# A nanobody interface with a PEGA domain-containing protein

The target is a PEGA domain-containing protein from Flavobacteriaceae.

Target sequence: MKKILLLLCLFPFLMANQCNDDDDNGQVNCTQEARAGLNVTVHDAVTHAVLTESVTVVATEGTYIETLELIPGSDIFSGAWERQGSYVLTVSKEGYQTYTSETIVVTADVCHVIPQNVMVQLVPQ

Starting nanobody, numbered sequentially along the chain: QVQLQESGGGLVQPGGSLRLSCAASGTDLSISIVGWYRQAPGKERELVASITFDGSTHYAESVEGRFTISRDNVKNTLYLQMNSLKPEDTAMYYCRDYVRKSWGQGTQVTVSS

All structures and binding outcomes here are computed predictions, with no affinity measurements behind them.

## CDR1 and CDR2 against the target's loops

The first design carries I31G and is superior to the starting nanobody by the score. In CDR1, Ile31 rests against the target's Gln32 and Glu33 and forms a backbone-to-backbone hydrogen bond with its Ala34. Glycine keeps only that bond, and its flexibility may let the two backbones meet more comfortably. This design becomes the parent, the best so far, on which further substitutions are made.

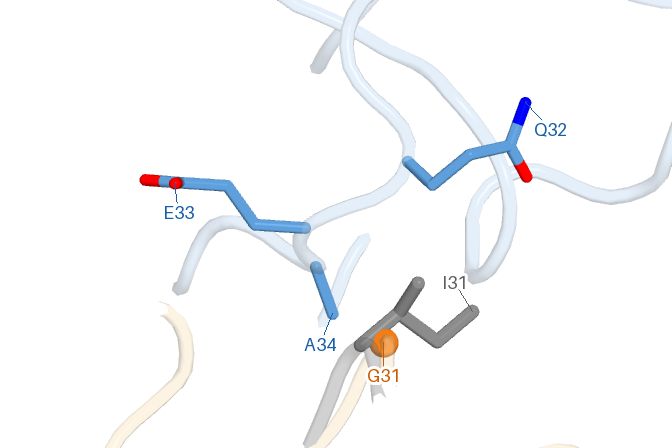
I31G beside target Gln32, Glu33 and Ala34, with the old side chain gray, the new one orange and target residues blue. These views use one predicted model apiece and draw its polar contacts as dashes; only those that persist from model to model count as bonds in the text.

With I33L+F53W+H58Y, predicted affinity is higher. In CDR1, Leu33 keeps isoleucine's contact with target Ile71 but loses Trp81. In CDR2, the larger Trp53 lies against target Thr31 and Glu33, where phenylalanine met Glu33 and Ala34, and Tyr58 covers target Pro72 and Gly73 as histidine did. Binder Ser30 also gains a hydrogen bond to target Gln32. The credit cannot be divided among the three substitutions, and all pass into the new parent.

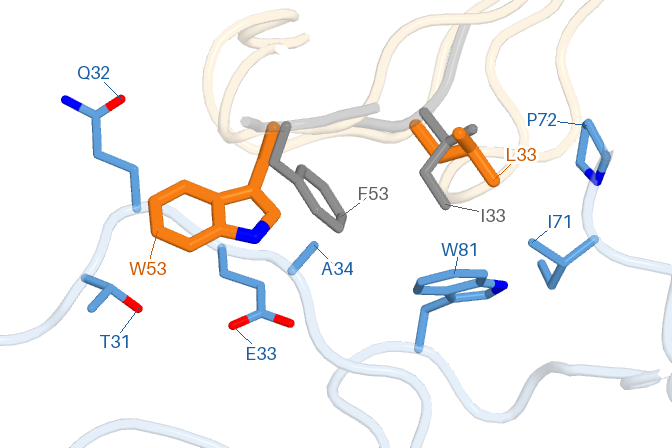
F53W and I33L with target Thr31, Glu33, Ala34, Ile71 and Trp81.

G31Y+W53N+R96N is far inferior by the score, and the nanobody can no longer be placed reliably on the target. The design crowds the backbone bond at binder position 31, shrinks the Trp53 side chain and removes the salt bridge from Arg96 in CDR3 to target Glu69. Any of these could contribute.

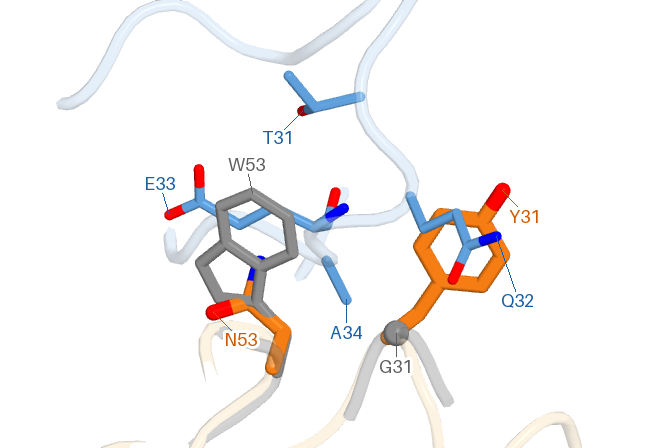
G31Y and W53N, laid onto the parent's pose, with target Thr31, Gln32, Glu33 and Ala34.

L33Y gives a much lower predicted affinity. Tyrosine keeps leucine's contact with target Ile71 and also reaches Pro72, so touching more of the target is no guarantee of improvement. A rigid ring with a polar tip may fit this nonpolar patch less well than leucine does.

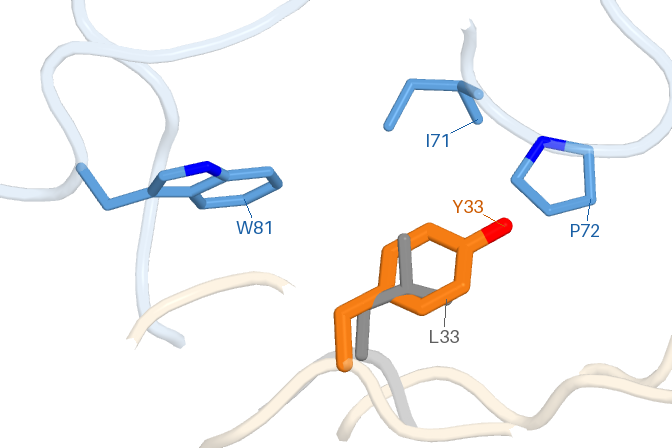
L33Y with target Ile71, Pro72 and Trp81.

## CDR3 beside target Ala34 and Trp81

The V99W design is far inferior to the parent by the score. Val99 nestles against target Ala34 and Trp81, whereas the tryptophan variant has no dependable binding geometry. The large indole ring plausibly needs more room than the site offers.

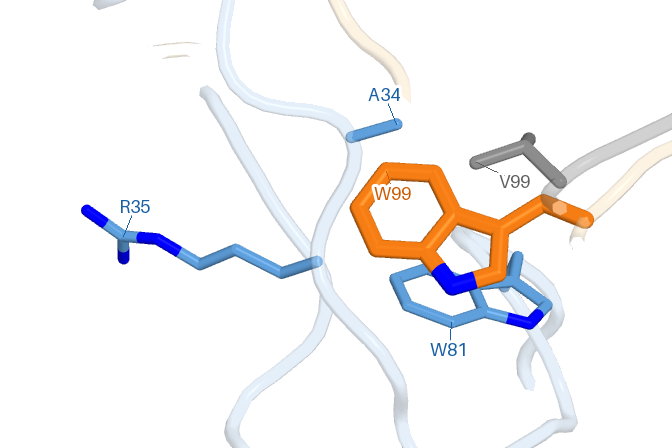
V99W, laid onto the parent's pose, with target Ala34, Arg35 and Trp81.

Predicted affinity is also much lower with V99M, and the modelled placement is again uncertain. Methionine is hydrophobic and flexible, but longer than valine. Taken together, the two variants suggest that the site calls for a short, compact side chain.

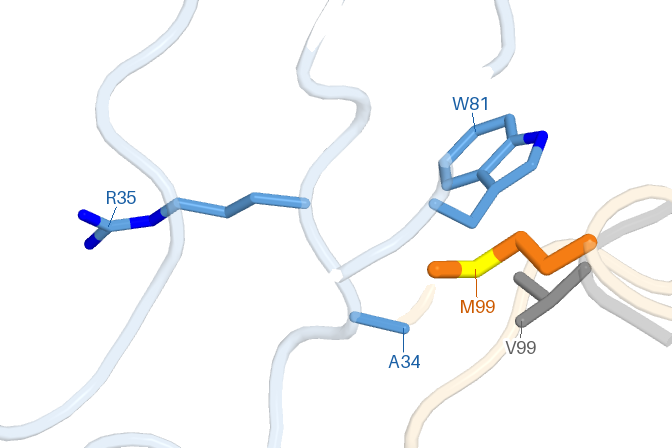
V99M, laid onto the parent's pose, with target Ala34, Arg35 and Trp81.

## A CDR1 position away from the target

V34M makes the design superior by the score. Neither valine nor methionine at binder position 34 touches the target consistently, so the contacts do not explain the gain. An effect on the nanobody's own packing is possible. Met34 is carried forward in the new parent.

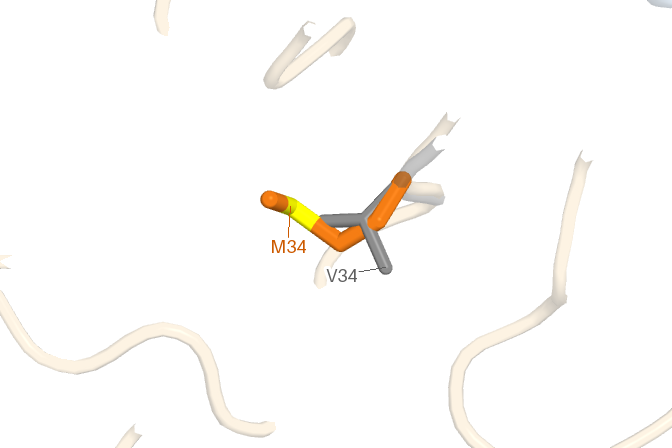
V34M, with no target residue near enough to be drawn.

## Around target Glu69, Pro72 and Gly73

Y58R has a lower predicted affinity than the parent. Tyr58 spans target Pro72 and Gly73, while arginine reaches only Gly73. Aromatic rings stack well against proline, and losing that contact probably costs the design.

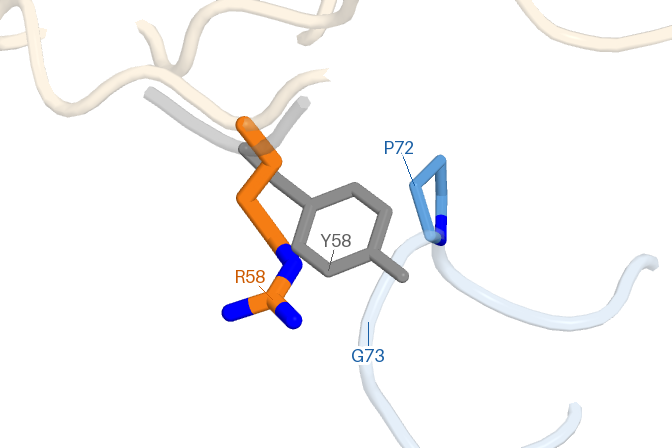
Y58R with target Pro72 and Gly73.

R96Y is about level with the parent by the score. The salt bridge from Arg96 to target Glu69 gives way to a hydrogen bond and packing against the same glutamate. A neutral donor can apparently stand in for the positive charge, but without a gain the parent keeps Arg96.

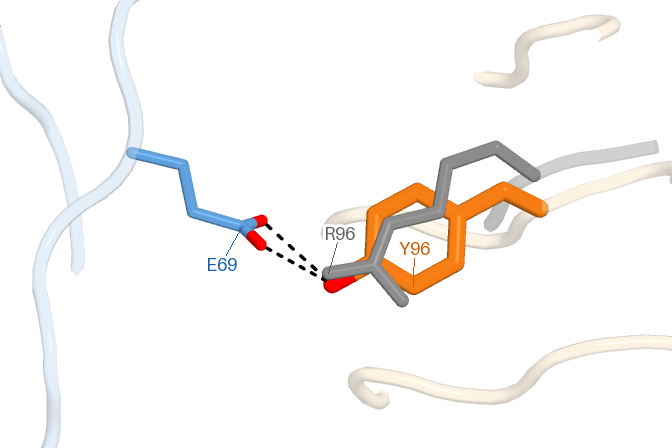
R96Y with target Glu69.

## The CDR loops across both target patches

For G31S+L33G+R96S, predicted affinity is much lower, and no trustworthy complex emerges. Binder position 31 gains a small side chain, position 33 loses the one that meets target Ile71, and Ser96 is probably too short to reach target Glu69. Their separate effects are unknown.

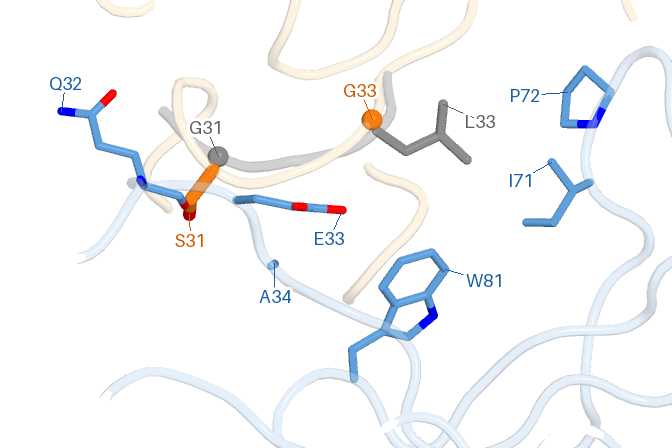
G31S and L33G, laid onto the parent's pose, with target Gln32, Glu33, Ala34 and Ile71.

By the score, W53R is far inferior. Arginine stays against target Glu33 but loses tryptophan's contact with Thr31. Although opposite charges now lie side by side, no salt bridge appears. This site seems to reward a broad, flat surface more than a complementary charge.

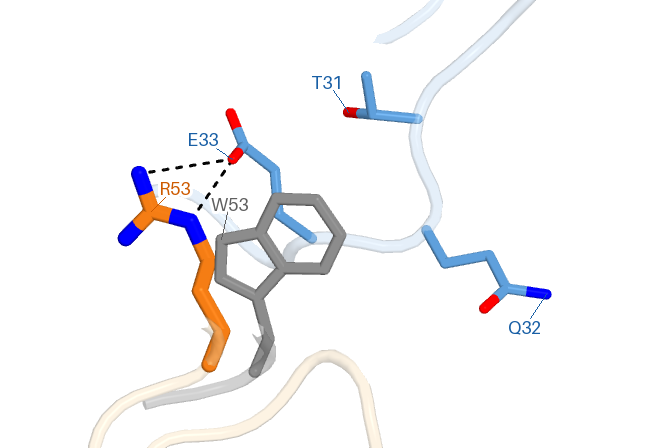
W53R with target Thr31, Gln32 and Glu33.

S30L+G31Y+W53Y brings a much lower predicted affinity. Binder Ser30 only grazes target Gln32 in this parent, and Leu30 has no lasting contact. Tyr31 keeps the backbone bond to target Ala34 and adds both packing and a hydrogen bond with Gln32. Tyr53, like arginine, meets target Glu33 but misses Thr31. The new contacts do not rescue the combination, though no single substitution can be blamed.

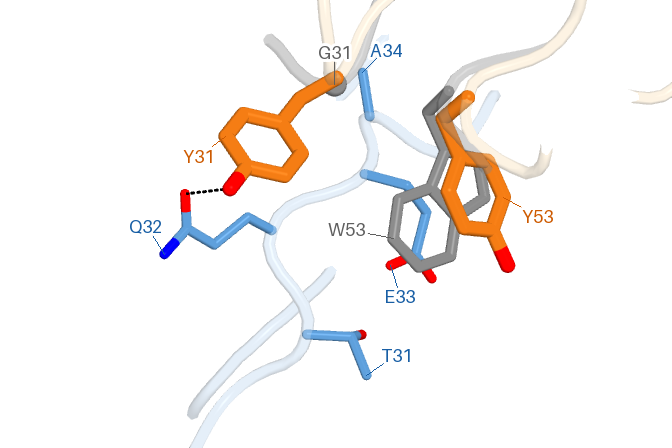
G31Y and W53Y with target Thr31, Gln32, Glu33 and Ala34.

The design with L33F+W53Y+V99Y is far inferior by the score, and its position on the target is unresolved. Aromatic rings replace the aliphatic side chains facing target Ile71 and Trp81, while the ring at binder position 53 shrinks. Crowding would fit the earlier results at positions 33 and 99, but is not isolated here.

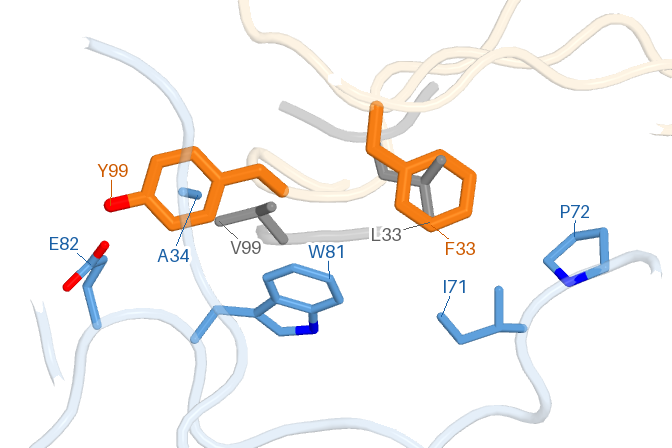
L33F and V99Y with target Ala34, Ile71, Pro72 and Trp81.

Predicted affinity is much lower with S50N. In CDR2, the small Ser50 sits against target Pro72, and asparagine exchanges that packing for a hydrogen bond to the proline's backbone. The bond may not repay the cost of fitting a larger polar group into the space.

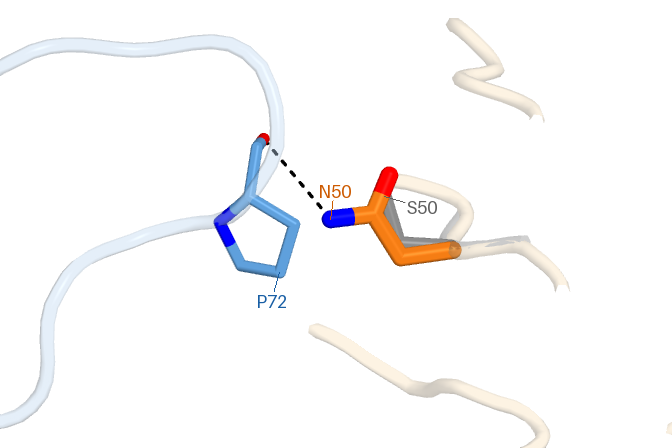
S50N with target Pro72.

L33Y+W53R+Y58L is far inferior to the parent by the score and yields no credible binding arrangement. It alters the binder's contacts with target Ile71, Thr31 and Pro72 at once. L33Y and W53R are each unfavorable alone, so the result says little about Leu58.

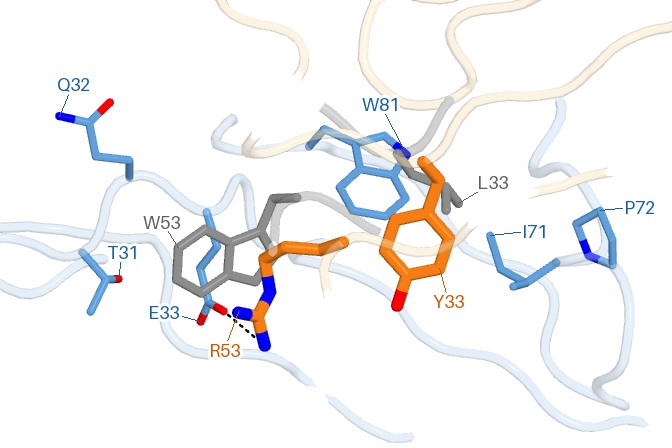
W53R and L33Y with target Thr31, Glu33, Ile71 and Pro72.

## Facing target Glu69

With R96D, predicted affinity is much lower, and the model cannot settle on a placement. Aspartate removes the salt bridge and puts a short, negative side chain opposite target Glu69. Since neutral tyrosine is tolerated, charge repulsion or the lack of a long hydrogen-bond donor is a likelier cause than the loss of positive charge alone.

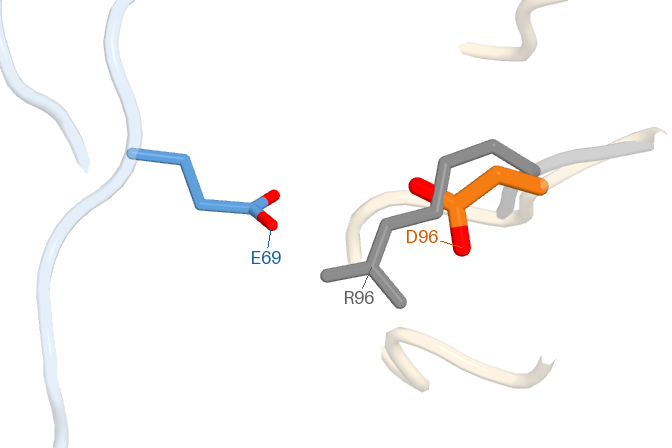
R96D, laid onto the parent's pose, with target Glu69.

## CDR1 beside target Gln32 and Ile71

G31L is far inferior by the score. Leucine keeps the backbone bond to target Ala34 and leans on Gln32 and Glu33, much as the original isoleucine did. Meanwhile, binder Trp53 loses contact with target Thr31. Bulk at position 31 may therefore disturb the fit of the neighboring loop.

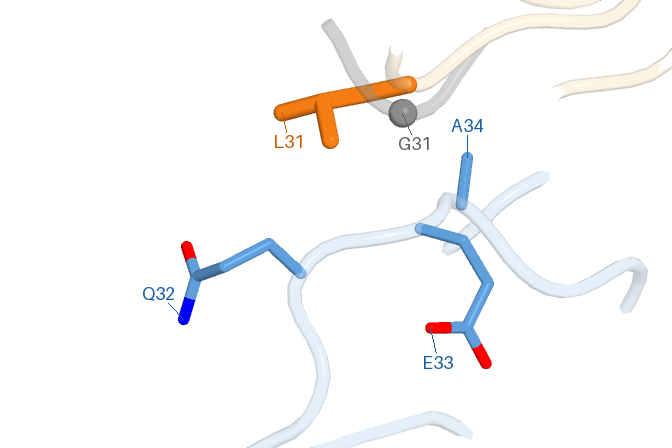
G31L with target Gln32, Glu33 and Ala34.

L33Y, now made in the parent containing Met34, gives a lower predicted affinity, though the drop is smaller than before. Tyrosine touches only target Ile71, just as leucine does, so the contacts alone do not account for the difference. Both backgrounds favor leucine.

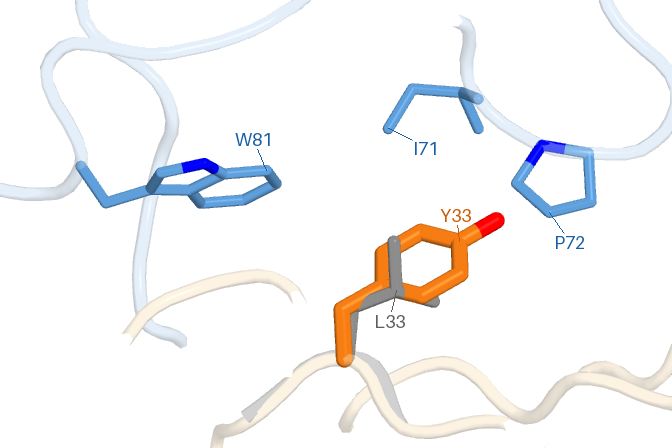
L33Y with target Ile71, Pro72 and Trp81.

## What this target wants from a binder

The best design overall is I31G+I33L+V34M+F53W+H58Y. It is far superior to the starting nanobody by the score, and its interface is predicted with confidence.

Final nanobody: QVQLQESGGGLVQPGGSLRLSCAASGTDLSGSLMGWYRQAPGKERELVASITWDGSTYYAESVEGRFTISRDNVKNTLYLQMNSLKPEDTAMYYCRDYVRKSWGQGTQVTVSS

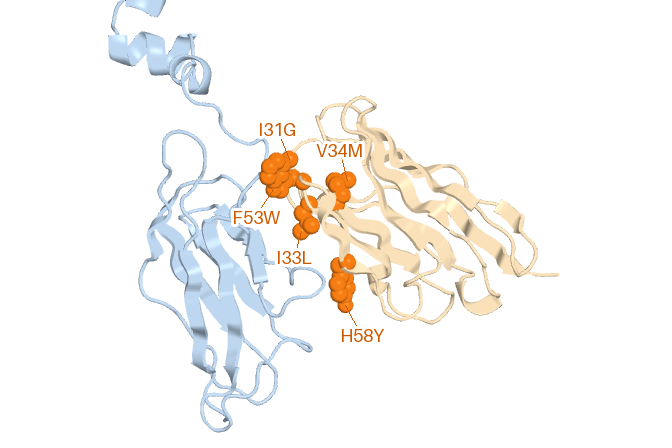
The whole final complex, with the target pale blue, the binder pale orange and side chains that differ from the start as orange spheres.

Along the target loop from Thr31 to Ala34, the predictions favor glycine at binder position 31, which supplies a backbone bond without bulk, and a broad tryptophan at 53 that covers both Thr31 and Glu33. They also favor modest aliphatic side chains: Leu33 against target Ile71, and Val99 against target Ala34 and Trp81. Binder Met34 helps without a steady contact.

Target Pro72 is surrounded by binder Leu47, Ser50, Tyr58 and Tyr98, and the predictions prefer a small residue at 50 and a ring at 58. Target Glu69 is best met by a long hydrogen-bond donor at 96, either arginine or tyrosine. Binder Lys101 forms a salt bridge with target Glu66 and a hydrogen bond to the backbone of Thr67, although it, Leu47 and Tyr98 are never varied.

The predictions disfavor bulk at binder positions 31 and 99, tyrosine at 33, asparagine at 50, arginine at 53 or 58, and aspartate at 96. On this surface, they reward a close fit more than an added contact or hydrogen bond.